Biochemist: The target is the CRISPR-associated endoribonuclease Cas2: MDYLIVYDISDHKKRLKVSRLLQKFGYRIQYSAFYLPETKGNIIDFLFKEISKLIDKNTDRVFFYPVHPPEVFKGYPLEPWKIFII

The starting nanobody is: QVQLVETGGGLVQPGGSLRLSCTASGFTISNSYMNWVRQAPGKGLEWLSGIIVSVDFGYYVDSVKGRFTISRDNAKNTLYLQMNSLQPDDTAVYFCARGKTTFDDDLDDMDYWGQGTQVTVSS

Folding the sequences together gives this model.
């Protein structure tokens, strides 16, 4: 299952930690958005648990969207792991 | 008392292979973040690889990706590093360490370290 993880985290240090964690599993496609292709359910459960420890539930938001692989893309892939998203 | 003990170091020719072991006591590795770090002669600490043991997910610094494989045996409470295609630049003392998180560039996140095992790659 592919996932799109998007977040709004107020604290800069917490936001950096979440981005460093997500970079191990997927590709940054926007400042606060990561695409995780073909990710196992136990990895998603792990990420949910770890991100929940890092954020402030009263000021922060994180969304895990199950998504389809992109059918059509245009643009330059991001380094170092290339993924084509339109 | 938490303790980490590395074994499996030694002298190997360029292109050779070694498997390092790190046996943990005082905690179970199954819910831990475990890491391999090395220190070449006269240099600082270099993080190499980590594993999120609970989900069996290993990750690596680019310079060892494809050559080194991190793994574990939860029943033996043991972490492994399989090192292939060794070169003289891989000569170092290799440490295993337990981390509090999965961040690979923050050695201050390592709360327990082994004493290290020497790996020497020389013709």

Structural biologist: Every structure and outcome here comes from comparing computed predictions, not from measurement.

Biochemist: Numbering each chain sequentially, does Y to H at position 59, in the binder's CDR2, strengthen or weaken the complex?

Structural biologist: Neither, by prediction, so the baseline stays. Both rings rest against target K24. Binder T102 and F103 gain contacts and V55 loses target N42, with no net benefit.

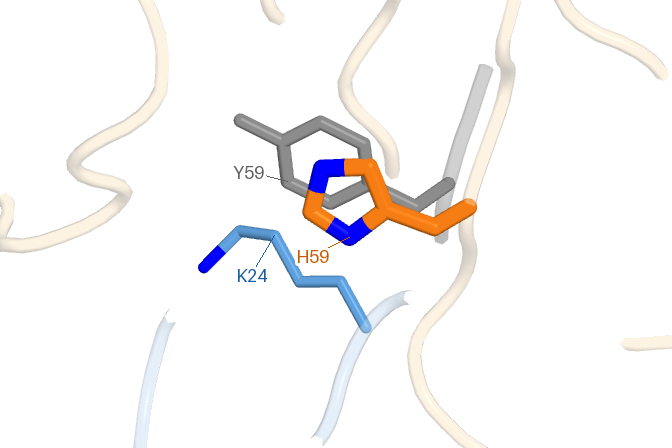
Y to H at position 59, with the old side chain gray, the new one orange and target K24 blue. Each close-up shows one of several predicted models, with close polar atoms joined by dashes; the text counts only contacts that most of the models share.

Biochemist: Is binding impaired by V to A at position 55, in CDR2?

Structural biologist: Yes, predicted binding is impaired. Valine lies against target N42, I43 and F46, whereas the alanine variant cannot be placed reliably. A lone methyl is probably too small for that patch.

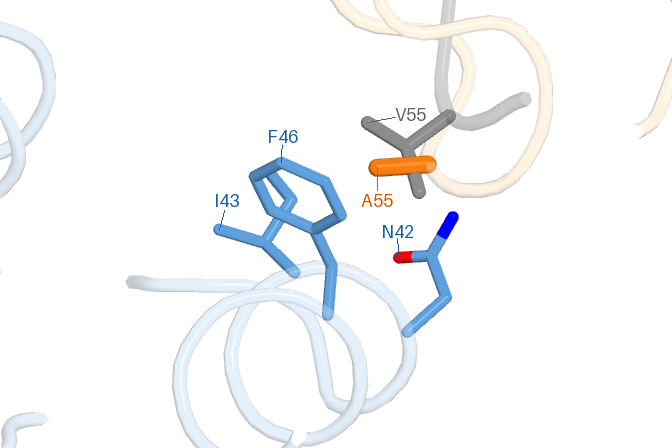
V to A at position 55, with target N42, I43 and F46.

Biochemist: What would you anticipate from Y to K at position 33, S to R at 54 and Y to F at 59 together?

Structural biologist: A predicted decline, with no dependable pose. In the baseline, CDR1's Y33 contacts target F46 and hydrogen-bonds to E50, while binder S54 grazes F46 and Y59 meets K24. No single change can be blamed.

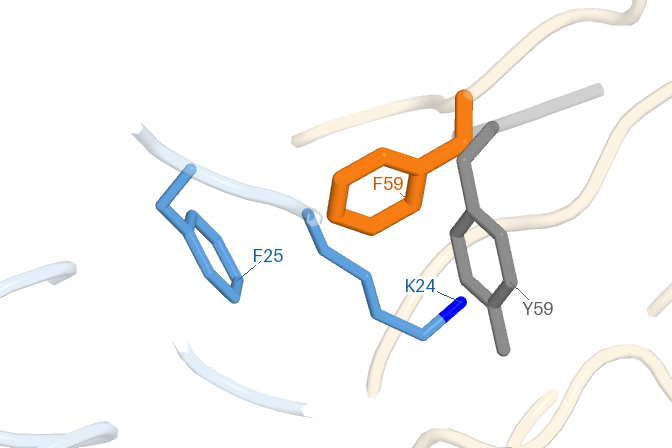
Y to F at position 59, with target K24 and F25.

Biochemist: What is your verdict on T to V at position 102, in CDR3?

Structural biologist: Favourable; predicted binding rises, and this becomes the baseline. Threonine only skims the target, but valine settles against its L21, F46 and E50, and binder F103 gains L21, E50 and L54. Replacing a hydroxyl with a methyl probably suits this largely nonpolar surface.

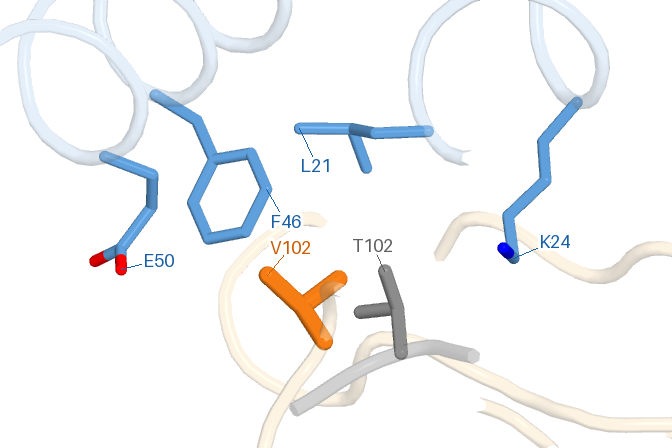
T to V at position 102, with target L21, K24, F46 and E50.

Biochemist: Does F to H at position 57, in CDR2, strengthen or weaken the complex?

Structural biologist: It strengthens the modelled complex and is kept. Phenylalanine leans on target K24 and F25; histidine keeps F25, adds I43 and hydrogen-bonds to the K24 backbone. That bond may outweigh two losses: binder Y33's packing against F46 and binder D104's salt bridge to R20.

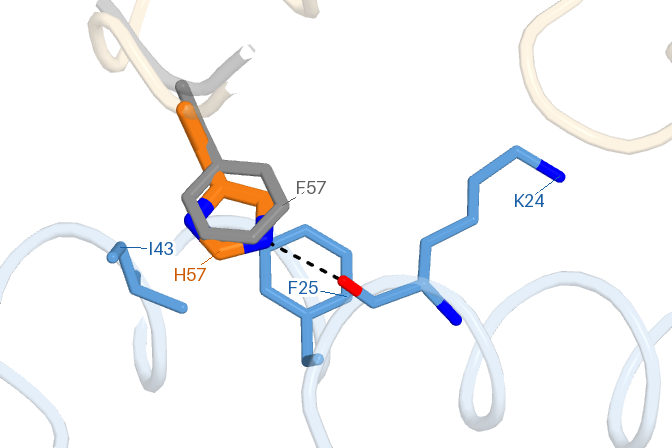
F to H at position 57, with target K24, F25 and I43.

Biochemist: Is binding impaired by D to N at position 56, in CDR2?

Structural biologist: No, it's predicted to be preserved. Neither residue holds a lasting contact with the target, so the charge seems unimportant. The baseline keeps D56.

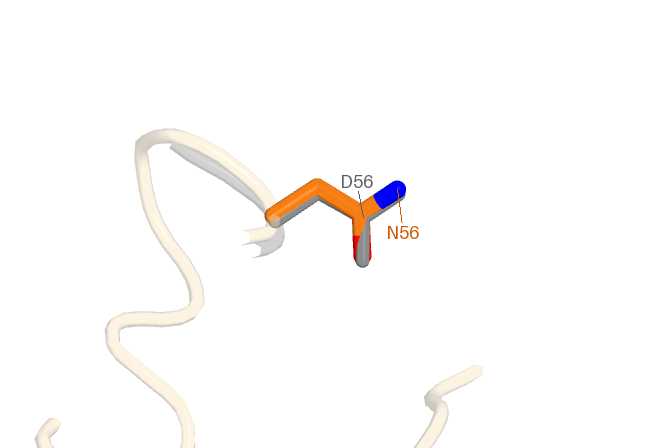
D to N at position 56, with no target residue close enough to draw.

Biochemist: If you tried F to W at position 103, in CDR3, what would you anticipate?

Structural biologist: Essentially the same predicted binding, so F103 stays. Phenylalanine already covers target K17, L21, E50 and L54. Tryptophan also reaches V18 and I51, but wider contact need not mean a better interface.

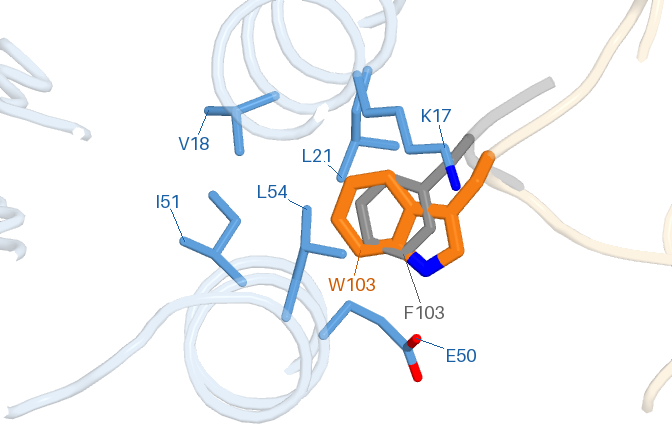
F to W at position 103, with target K17, V18, L21, E50, I51 and L54.

Biochemist: What verdict would you give a step combining V to I at position 55, K to P at 100 and M to F at 110?

Structural biologist: Favourable; computed binding goes up, and all three join the baseline. Residue 55 trades target I43 for F25 and keeps F46. CDR3 positions 100 and 110 have no stable target contact before or after, but binder V102 gains target K24, and D105 forms a salt bridge with R20. This step alone cannot assign the credit.

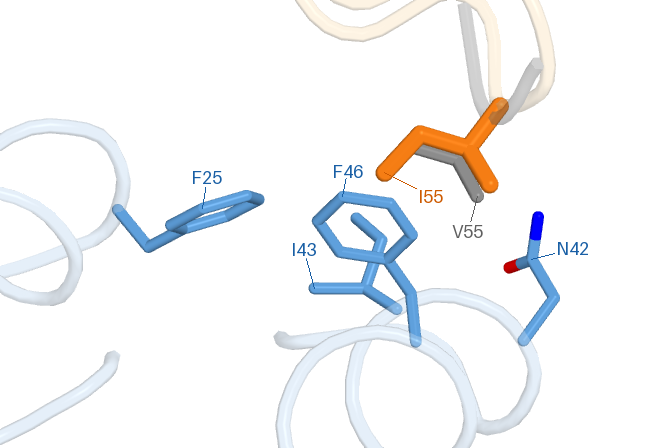
V to I at position 55, with target F25, N42, I43 and F46.

Biochemist: On this baseline, does D to N at position 56 strengthen or weaken the complex?

Structural biologist: It does neither in the prediction and isn't kept. As before, neither side chain engages the target consistently.

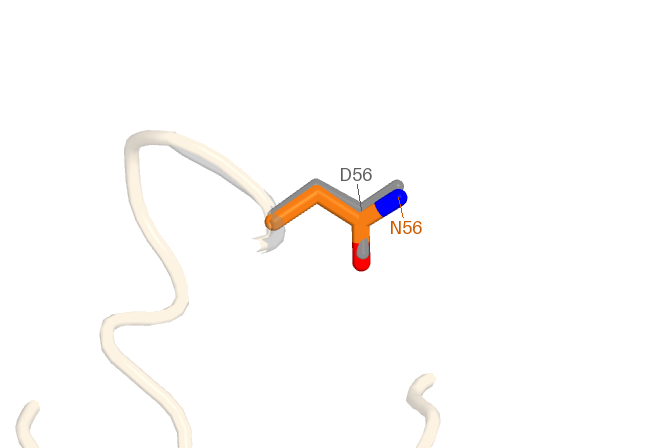
D to N at position 56, with no target residue within drawing range.

Biochemist: Is binding impaired by Y to P at position 59?

Structural biologist: Yes, severely, by prediction. Tyrosine rests on target K24, while the proline variant finds no convincing pose. Proline removes the aromatic ring and a backbone hydrogen-bond donor, so it may also distort the binder's strand.

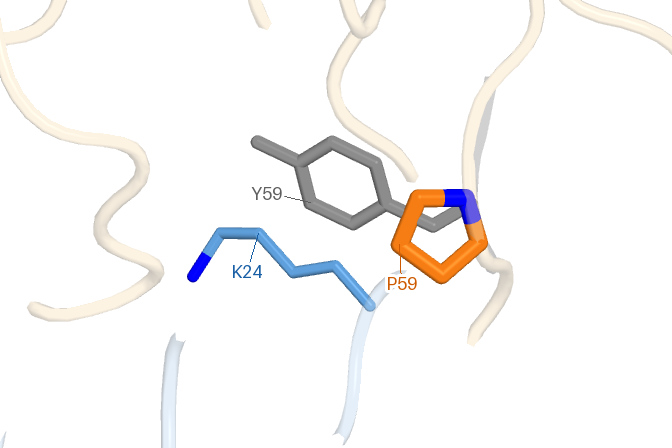
Y to P at position 59, laid onto the baseline's pose, with target K24.

Biochemist: What would you expect from T to S at position 101, in CDR3?

Structural biologist: Essentially no difference in modelled binding, and T101 stays. Neither residue touches the target persistently, so the methyl appears dispensable.

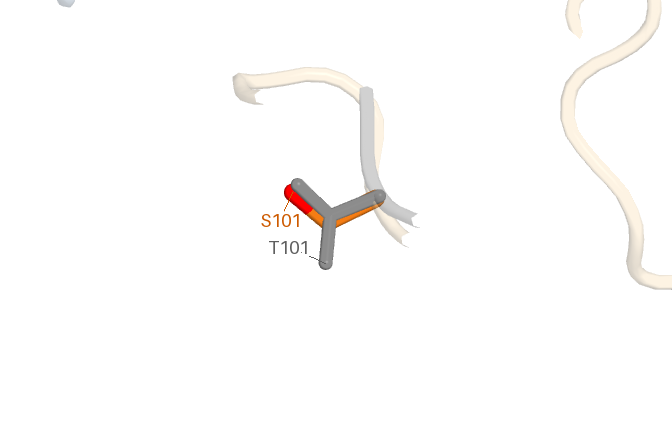
T to S at position 101, with no target residue near enough to show.

Biochemist: How would you judge I to V at position 55?

Structural biologist: Neutral; predicted binding is flat, and I55 stays. Valine keeps target F46 and returns from F25 to I43, while binder Y33 regains F46 and V102 loses K24. Either branched residue serves, suggesting the earlier gain owes more to P100, F110 or both.

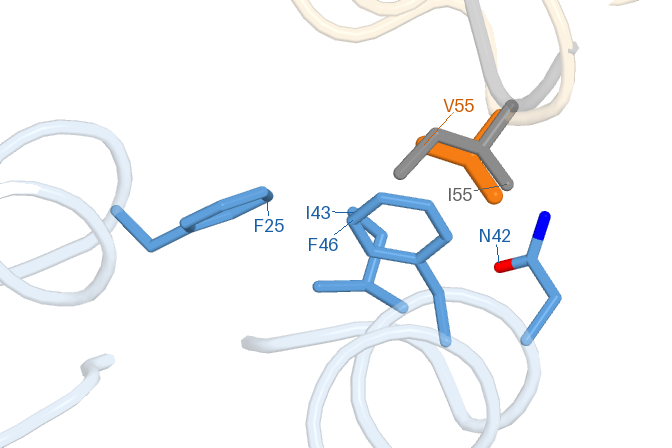
I to V at position 55, with target F25, N42, I43 and F46.

Biochemist: Do Y to N at position 33, I to M at 52 and I to T at 55 together strengthen or weaken the complex?

Structural biologist: They greatly weaken the predicted complex, leaving its arrangement uncertain. Binder Y33 only brushes the target in the baseline, but both CDR2 isoleucines press against its F25 and F46. Disturbing that hydrophobic cluster is a plausible cause, though the changes aren't separated.

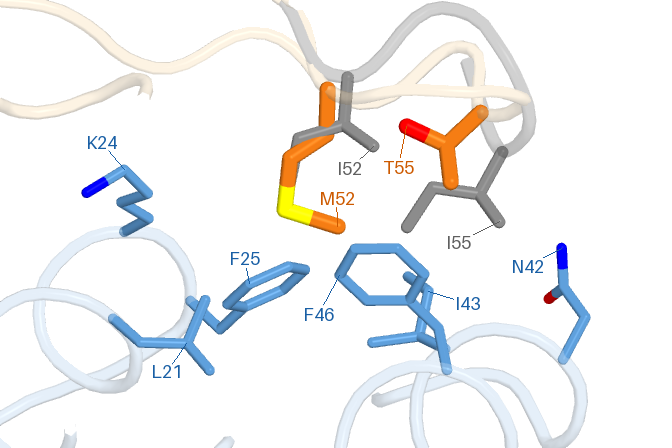
I to M at position 52 and I to T at 55, laid onto the baseline's pose, with target residues including F25 and F46.

Biochemist: Is binding impaired by Y to R at position 59?

Structural biologist: Yes, predicted binding falls sharply. Arginine still touches target K24, but binder V102 and D105 stop packing there, while Y33 moves in and V102's backbone gains a hydrogen bond. Since histidine was tolerated earlier, I suspect a firm positive charge is unwelcome beside this lysine.

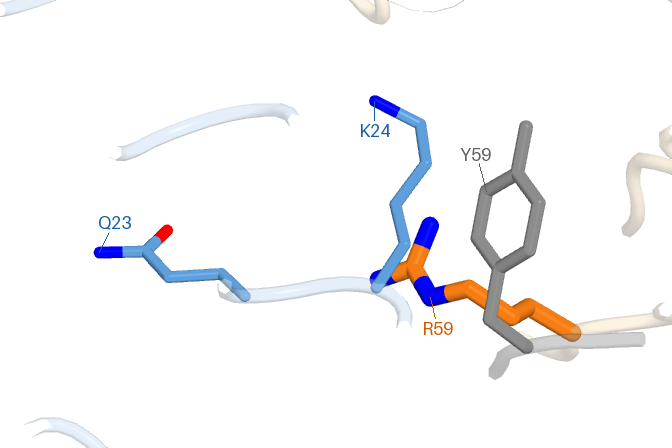
Y to R at position 59, with target Q23 and K24.

Biochemist: What would you anticipate from Y to F at position 33, H to Y at 57 and D to F at 106?

Structural biologist: A decline in computed binding. Binder F33 meets target F46, and Y57 keeps the backbone bond to K24 with added packing. However, CDR3's residue 106 gives up its salt bridge to target R20, and V102 loses K24. The lost charge pair may matter, but it isn't isolated.

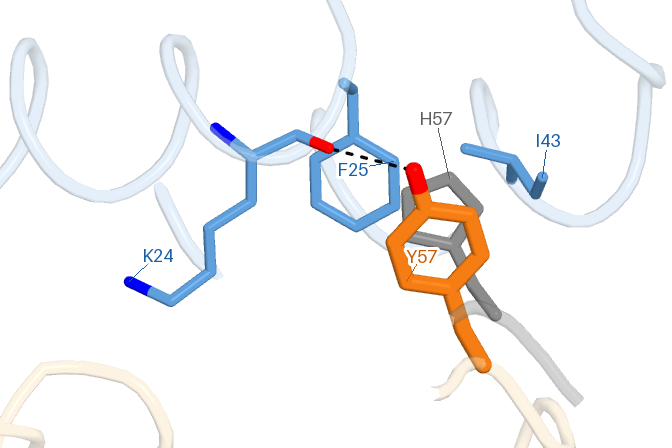
H to Y at position 57, with target K24, F25 and I43.

Biochemist: What is your verdict on I to N at position 52, I to E at 55 and F to M at 103?

Structural biologist: Very unfavourable; predicted binding drops steeply, and no trustworthy pose emerges. Polar residues replace those covering target F25 and F46, and the ring against target L21 and L54 disappears. Any of these could contribute.

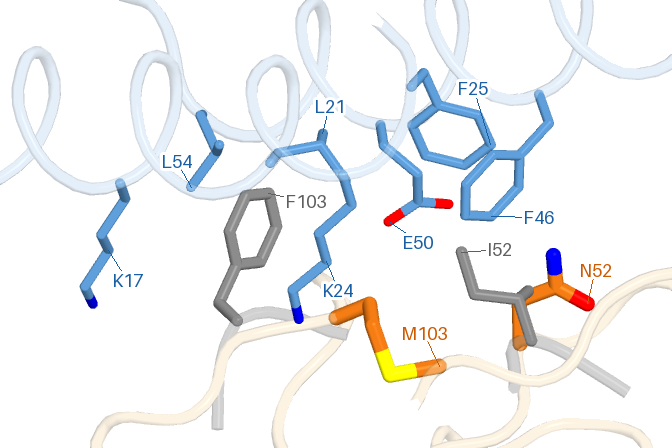
F to M at position 103 and I to N at 52, with target residues including L21, F25, F46 and L54.

Biochemist: Do Y to W at position 33, Y to M at 59 and D to E at 105 strengthen or weaken the complex?

Structural biologist: They weaken it greatly in the prediction. CDR3's D105 pairs with target R20 and K24, whereas glutamate keeps only K24. Binder W33 and M59 both touch that lysine, and V102 swaps packing against it for a backbone hydrogen bond. The contacts don't single out a cause.

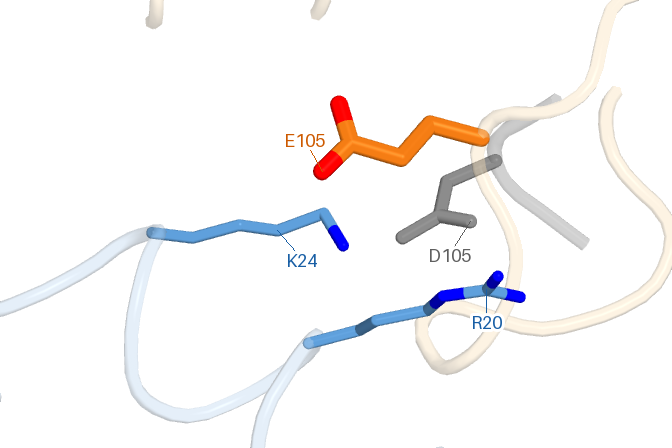
D to E at position 105, with target R20 and K24.

Biochemist: Is binding impaired by H to M at position 57?

Structural biologist: Yes, modelled binding is badly impaired. Methionine keeps target F25 but loses the K24 backbone bond, and binder V102 loses K24 too. The original phenylalanine also lacks that bond, so ring shape may count alongside hydrogen bonding.

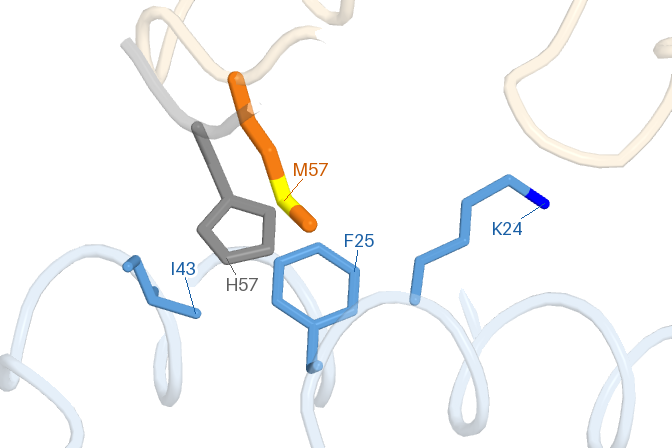
H to M at position 57, with target K24, F25 and I43.

Biochemist: What would you expect from I to Q at position 52, S to F at 54 and Y to M at 59?

Structural biologist: A large predicted decline, with no reliable placement. In the baseline, I52 covers target F25 and F46, S54 grazes F46, and Y59 meets K24. Polarity at 52, bulk at 54 or the missing ring at 59 could each be responsible.

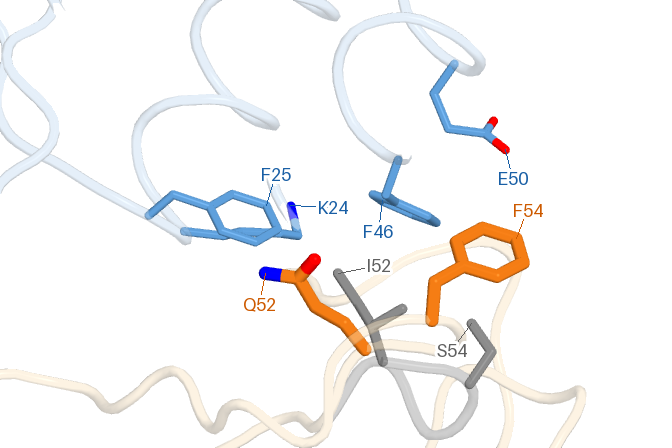
I to Q at position 52 and S to F at 54, laid onto the baseline's pose, with target K24, F25, F46 and E50.

Biochemist: Which design comes out best overall?

Structural biologist: The one carrying V to I at position 55, F to H at 57, K to P at 100, T to V at 102 and M to F at 110. Its predicted binding is far better than the starting design's, with moderate confidence in the interface.

Its sequence is: QVQLVETGGGLVQPGGSLRLSCTASGFTISNSYMNWVRQAPGKGLEWLSGIIVSIDHGYYVDSVKGRFTISRDNAKNTLYLQMNSLQPDDTAVYFCARGPTVFDDDLDDFDYWGQGTQVTVSS

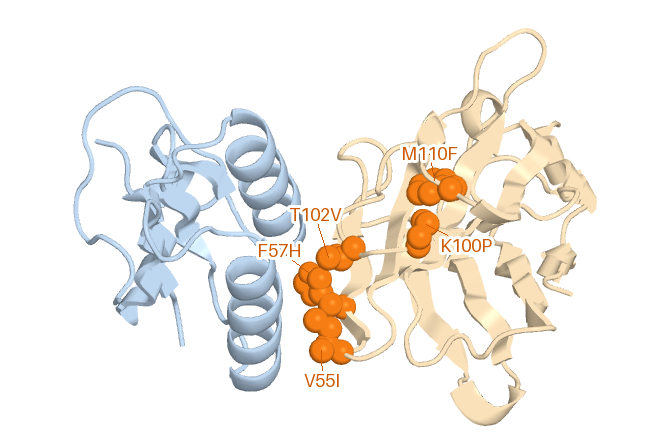
The whole final complex, with the target pale blue, the binder pale orange and side chains differing from the start as orange spheres.

Biochemist: So what does this target want from a binder?

Structural biologist: The predictions favor hydrophobic cover for its helices: isoleucine at binder position 52 and isoleucine or valine at 55 around target F25 and F46, with valine at 102 and a large aromatic at 103 around target L21. Beside target K24, they favor histidine at 57, bonding to the backbone, and a ring such as tyrosine or histidine at 59. The favored design also pairs D105 with target R20 and K24, and D106 with R20, and carries P100 and F110, though none of these four binder residues, nor I52, is tested alone.

They argue against alanine at 55, methionine at 57, and proline or arginine at 59. Less directly, the combined changes caution against polar residues at 52 and 55, and against giving up the salt bridges to target R20.